Biochemist: The target is a PTS EIIA type-2 domain-containing protein from Bacillota.

Its sequence is: MGFQFIPQLIETDVCVKDKEEVIRHLADKLKAHGCSDAAYADKVLLREQEYPTGLRTKCAAIAIPHAFDPAISGNHVALAILQHPIRFCNMEDTDSEIDVDMVFLMAISSAHEQLEMLQTIMRMLGDDTLFIRLVRLHDADEVCRQLNAFIEGQKS

The starting minibinder is: MTEEEIEEKREEISNLLSYLAVKSANSVKNASKDPEFIKIAKKLLLSFVLDAFDEDWYLLSKEEVEEIFEKKFDEAVQ

Structural biologist: All the structures here are computed, so every effect on binding is a prediction rather than a measurement.

Biochemist: What happens if the binder changes tyrosine 19 to arginine and aspartate 51 to leucine?

Structural biologist: That variant performs about the same in silico. Neither it nor the starting binder can be placed reliably on the target, so there are no contacts to compare. The start remains the parent sequence, on which the next variant is built.

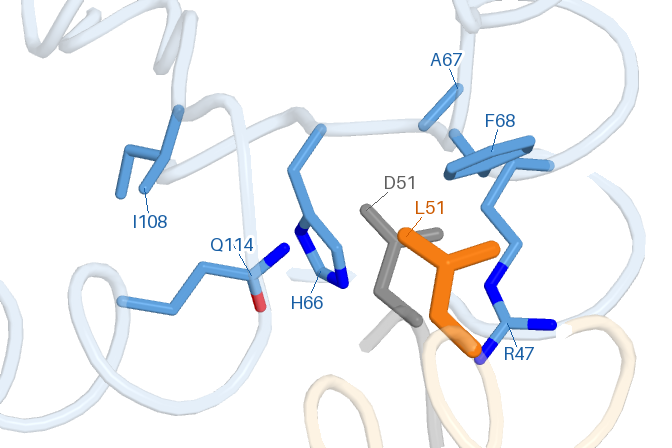
Aspartate 51 to leucine, with the old side chain in gray, the new one in orange and target residues, including Arg47, His66 and Phe68, in blue. Dashes in these pictures mark polar contacts in a single prediction; the text follows the consensus of the predictions, so the two can differ.

Biochemist: What about glutamate 36 to lysine with isoleucine 40 to methionine?

Structural biologist: This pair outperforms the start in silico and gives us a new parent sequence. Helix 2 now has a defined position, with Met40 against the target's Leu55 and Glu92, and Lys36 just grazing Glu92. Flexible methionine may fit better, and the charge reversal may relieve repulsion, but their effects can't be separated.

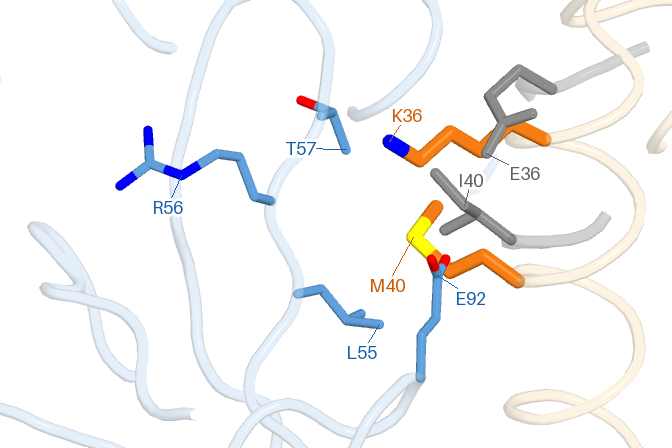
Isoleucine 40 to methionine and glutamate 36 to lysine, near target Leu55 and Glu92.

Biochemist: Further along helix 2, how does phenylalanine 48 to isoleucine fare?

Structural biologist: It roughly ties, so Phe48 stays. Isoleucine keeps the contacts with target His66 and Leu118 while trading Met106 for Gln114. Another hydrophobic side chain can apparently stand in for the ring.

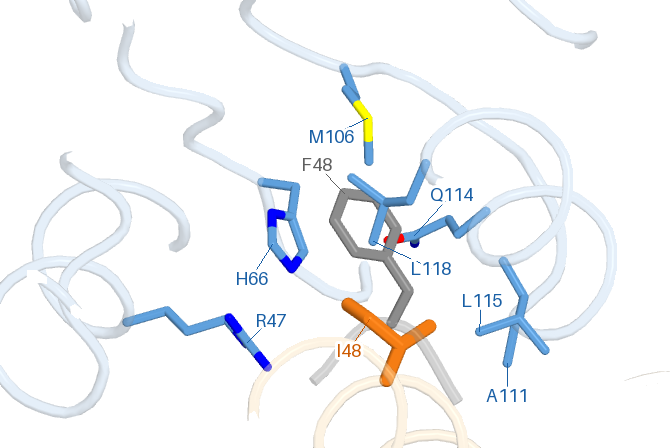
Phenylalanine 48 to isoleucine, among target His66, Met106, Gln114 and Leu118.

Biochemist: And serine 27 to threonine together with leucine 45 to threonine?

Structural biologist: In silico, the variant outperforms the parent sequence, and both substitutions carry forward. On helix 1, Ser27 simply rests against target Gln119, whereas Thr27 also hydrogen-bonds to it and reaches Arg123. On helix 2, either residue at 45 touches target Leu118. The new contacts point to Thr27, though that is an inference.

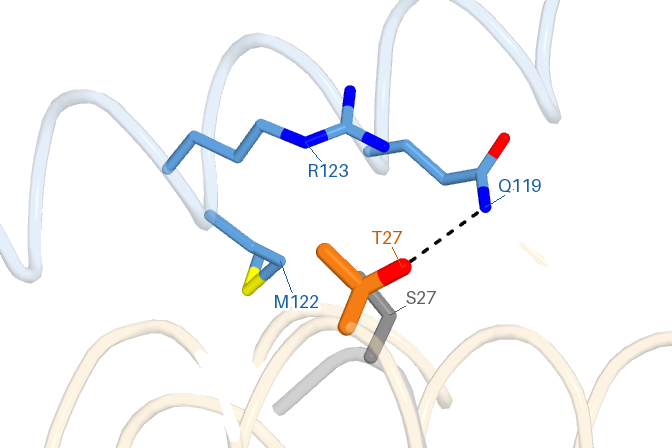
Serine 27 to threonine, beside target Gln119, Met122 and Arg123.

Biochemist: What comes of threonine 27 to asparagine plus lysine 43 to tyrosine?

Structural biologist: It underperforms badly in silico and is dropped. The binder no longer has a dependable placement. In the parent sequence, Thr27 hydrogen-bonds to target Gln119, and Lys43 on helix 2 to the backbone of target Met91. Disturbing either could be responsible.

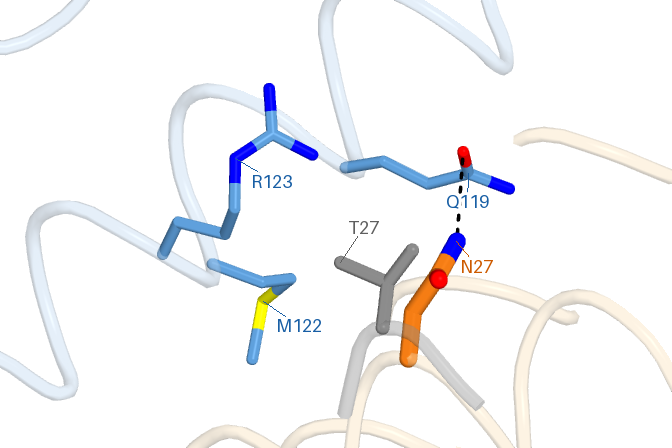
Threonine 27 to asparagine, with target Gln119, Met122 and Arg123.

Biochemist: Suppose we change tyrosine 19 to phenylalanine and aspartate 51 to alanine.

Structural biologist: The prediction hardly moves, and neither is kept. Phe19 on helix 1 lies against target Leu115, which tyrosine only brushes. Ala51 on helix 2 still touches target Arg47 but gives up aspartate's salt bridge to it and hydrogen bond to His66. New hydrogen bonds elsewhere, including one from binder Ser47 to target His66, may compensate.

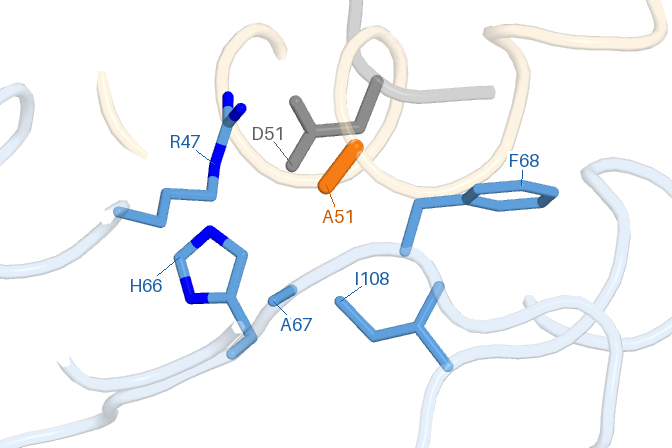
Aspartate 51 to alanine, near target Arg47, His66 and Phe68.

Biochemist: How about methionine 40 to tyrosine and phenylalanine 48 to tyrosine?

Structural biologist: That combination underperforms in silico, so the parent sequence stands. Met40 nestles against target Leu55, Met91 and Glu92, while Tyr40 only skims the latter two. Tyr48 hydrogen-bonds to target His66 and Gln114 but loses Ile64. The cost may be poorer hydrophobic packing at either site.

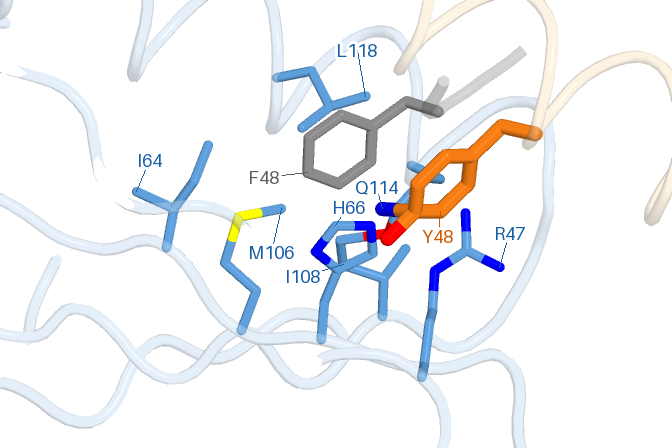
Phenylalanine 48 to tyrosine, among target Ile64, His66, Gln114 and Leu118.

Biochemist: What do leucine 16 to glutamine and serine 47 to tyrosine do?

Structural biologist: Together they outperform the parent sequence in silico, and both are adopted. Ser47 on helix 2 offers just a hydrogen bond to target Arg47. Tyr47 has a backbone hydrogen bond with that residue and also lies against target Tyr51 and Met91, plausible partners for an aromatic ring. Binder Asp51 gains packing too. Neither residue at 16, on helix 1, makes a consistent contact here, so tyrosine seems the likelier contributor.

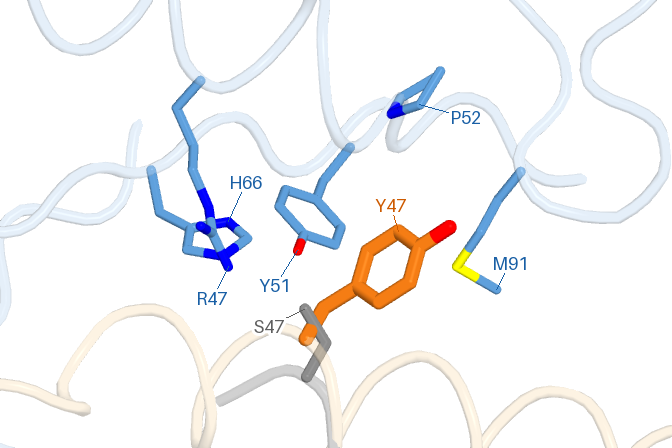
Serine 47 to tyrosine, beside target Arg47, Tyr51 and Met91.

Biochemist: And phenylalanine 48 to asparagine, alone?

Structural biologist: It underperforms by a wide margin in silico, and Phe48 is retained. The ring sits among target Ile64, His66, Met106, Ile108, Gln114 and Leu118. Asparagine hydrogen-bonds to His66 and Gln114 but keeps only Leu118 as a packing partner. I infer that polar bonds can't make up for leaving this largely hydrophobic pocket underfilled.

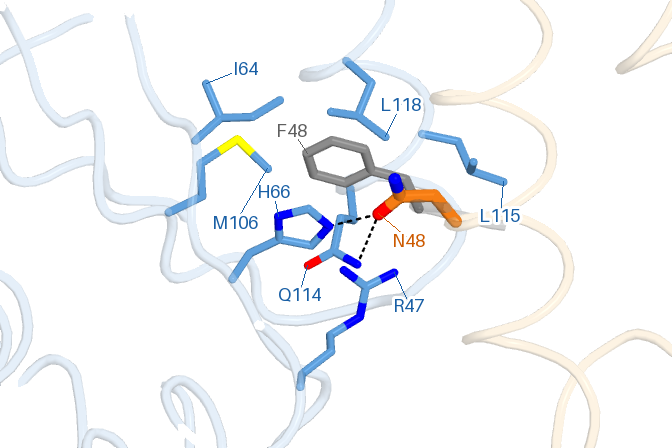
Phenylalanine 48 to asparagine, with target Ile64, His66, Met106, Gln114 and Leu118.

Biochemist: What if we change threonine 45 to leucine, its original identity?

Structural biologist: Leucine outperforms threonine in silico and rejoins the parent sequence. Thr45 only grazes target Met122, while Leu45 settles against both Leu118 and Met122. A longer, helix-friendly nonpolar side chain probably suits that patch. This also suggests that Thr27 drove the gain when the two threonines arrived together.

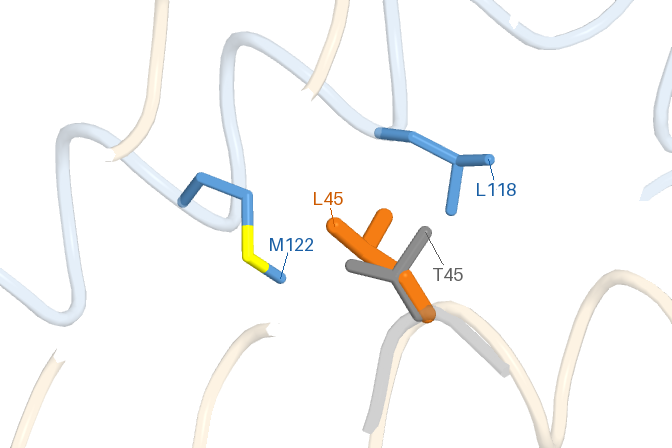
Threonine 45 to leucine, next to target Leu118 and Met122.

Biochemist: How does tyrosine 47 to phenylalanine with phenylalanine 48 to histidine compare?

Structural biologist: It underperforms heavily in silico and is discarded. Phe47 still meets target Tyr51 and Met91, though the backbone hydrogen bond with Arg47 goes. His48 leaves target His66, Met106 and Ile108 for Phe68, Ala111, Gln114 and Leu115. That fits a pocket that disfavors polar residues, but either substitution could contribute.

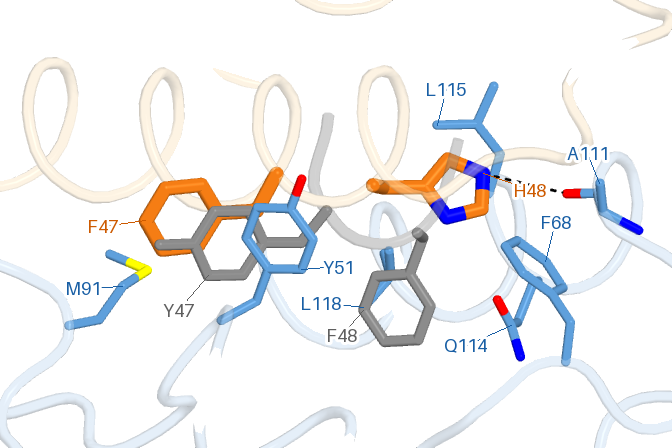
Phenylalanine 48 to histidine and tyrosine 47 to phenylalanine, near target Tyr51, Phe68, Met91 and Ala111.

Biochemist: What about serine 24 to methionine and methionine 40 to tryptophan?

Structural biologist: They come out about level with the parent sequence, which stays. On helix 1, Met24 covers target Leu115 and Leu118, where serine scarcely reaches Leu115. Trp40 keeps target Leu55, Glu92 and Leu125 but exchanges Met91 for Thr57. Both substitutions may be neutral, or their effects may cancel.

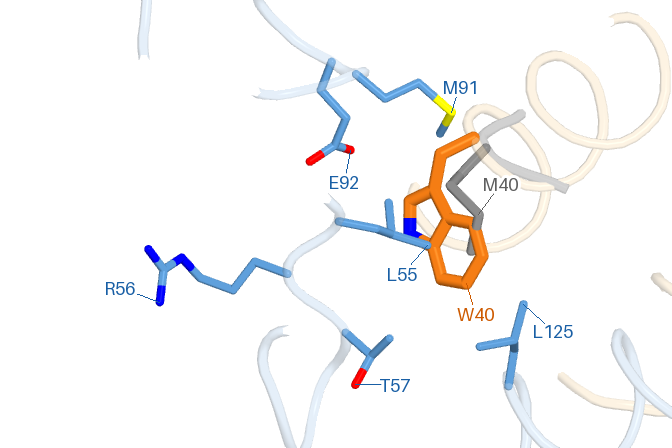
Methionine 40 to tryptophan, among target Leu55, Thr57, Met91, Glu92 and Leu125.

Biochemist: And leucine 44 to phenylalanine, in helix 2?

Structural biologist: In silico it underperforms severely, so Leu44 remains. Leucine touches target Met91 and Met122, and phenylalanine adds Leu55, Ile64 and Leu118, so the local contacts don't explain the result. Binder Tyr19, Leu20 and Met40 lose contacts, however, hinting that the bulkier ring shifts how the helices sit.

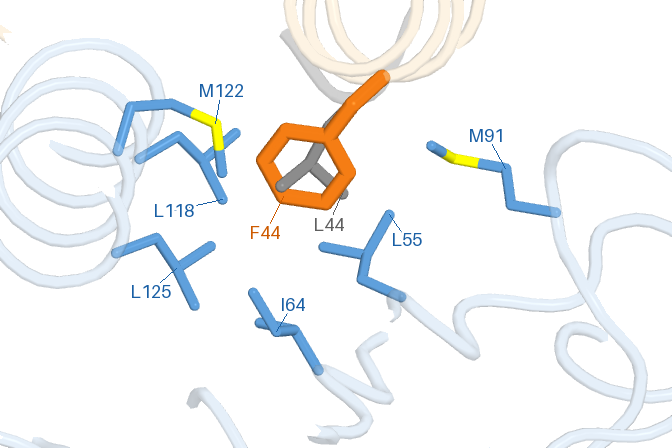
Leucine 44 to phenylalanine, with target Leu55, Ile64, Met91, Leu118 and Met122.

Biochemist: What does tyrosine 19 to arginine do by itself?

Structural biologist: It greatly underperforms the parent sequence in silico and isn't kept. Tyr19 leans on target Leu115, whereas arginine finds no lasting partner, and binder Leu20 loses target Ala111. A charge may be ill suited beside that leucine. The earlier variant containing Arg19 had no reliable interface to lose.

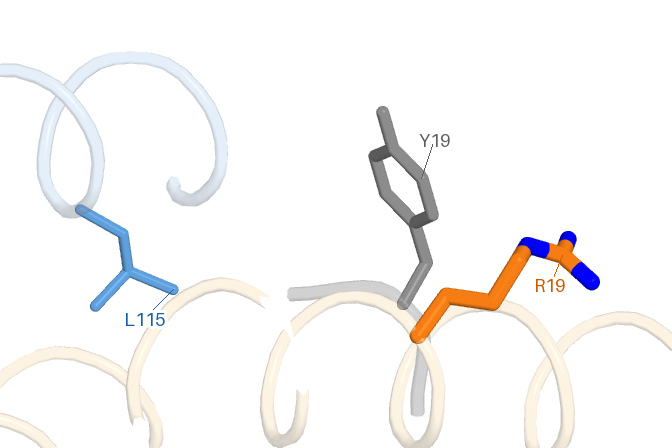
Tyrosine 19 to arginine, beside target Leu115.

Biochemist: How about leucine 60 to methionine?

Structural biologist: The predicted performance is essentially unchanged, and Leu60 stays. Some contacts shift elsewhere, but neither side chain at this loop position consistently meets the target.

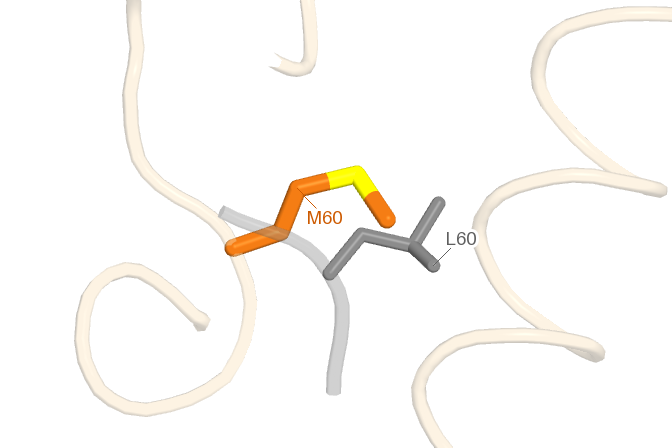
Leucine 60 to methionine, with no target residue near enough to show.

Biochemist: And serine 24 to leucine?

Structural biologist: This variant outperforms the parent sequence in silico and replaces it. Serine's glancing contact with target Leu115 becomes packing against Leu115 and Leu118, which seems to outweigh contacts lost by binder Tyr19, Leu20 and Met40. Met24 reaches the same leucines without a gain, so either leucine's shape fits better or the accompanying Trp40 masks a benefit.

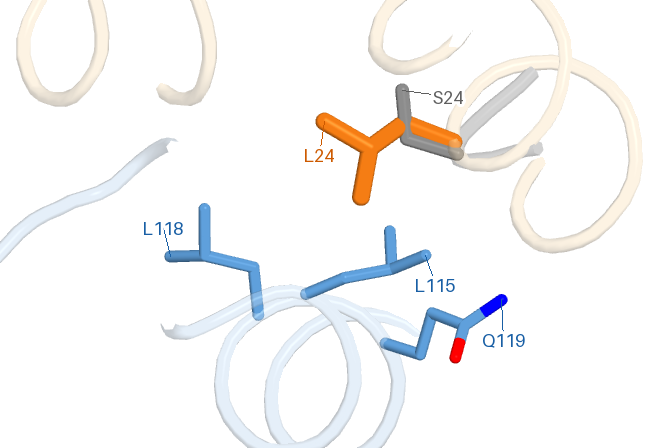
Serine 24 to leucine, near target Leu115, Leu118 and Gln119.

Biochemist: What happens with phenylalanine 37 to asparagine?

Structural biologist: It underperforms sharply in silico, so Phe37 is kept. That ring on helix 2 rests on target Leu125 and Gly126, and with asparagine the whole binder's placement becomes uncertain. The ring probably provides a hydrophobic anchor that a small amide can't.

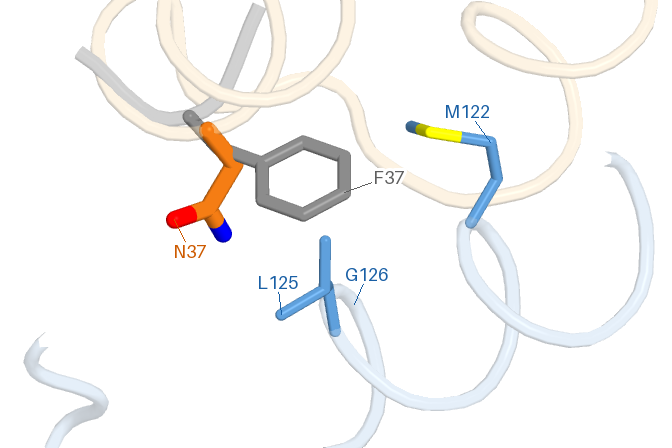
Phenylalanine 37 to asparagine, with target Met122, Leu125 and Gly126.

Biochemist: Which design is best overall?

Structural biologist: The Leu24 variant, which also carries Gln16, Thr27, Lys36, Met40 and Tyr47. It far outperforms the start in silico, and its interface is confidently predicted.

Its sequence is: MTEEEIEEKREEISNQLSYLAVKLANTVKNASKDPKFIKMAKKLLLYFVLDAFDEDWYLLSKEEVEEIFEKKFDEAVQ

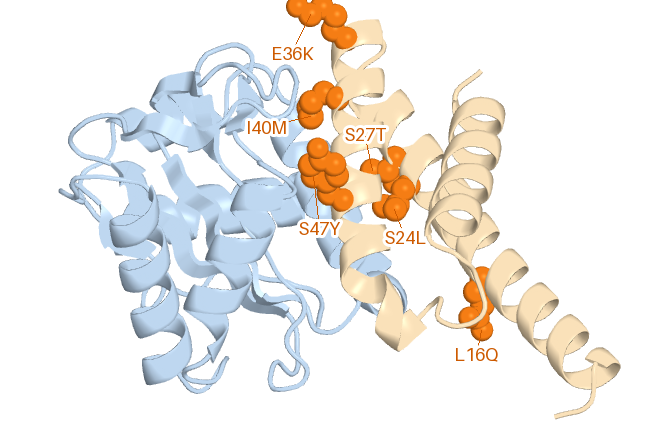
The final complex, with the target in pale blue, the binder in pale orange and side chains that differ from the start as orange spheres.

Biochemist: So what does this target want from a binder?

Structural biologist: The predictions favor a hydrophobic face spread across two helices. On binder helix 2, that means Phe48 in the pocket around target Ile64, His66, Met106 and Ile108, with isoleucine tolerated, and Phe37 over target Leu125 and Gly126. Binder leucines at 24 and 45 cover the target's Leu115, Leu118 and Met122, while binder Met40, Leu44 and Tyr47 gather around target Met91.

Polar contacts border this face. Binder Thr27 hydrogen-bonds to target Gln119, and binder Lys43 to the backbone of target Met91. Binder Asp51 forms a salt bridge with target Arg47, although a variant lacking it holds level. The support for Thr27, Met40 and Tyr47 comes from paired substitutions, so it is less direct.

The predictions argue against polar side chains at binder positions 37 and 48, threonine at 45, arginine at 19 and phenylalanine at 44. They favor nonpolar side chains sized to each patch, since extra hydrogen bonds or extra bulk alone don't ensure better predicted binding.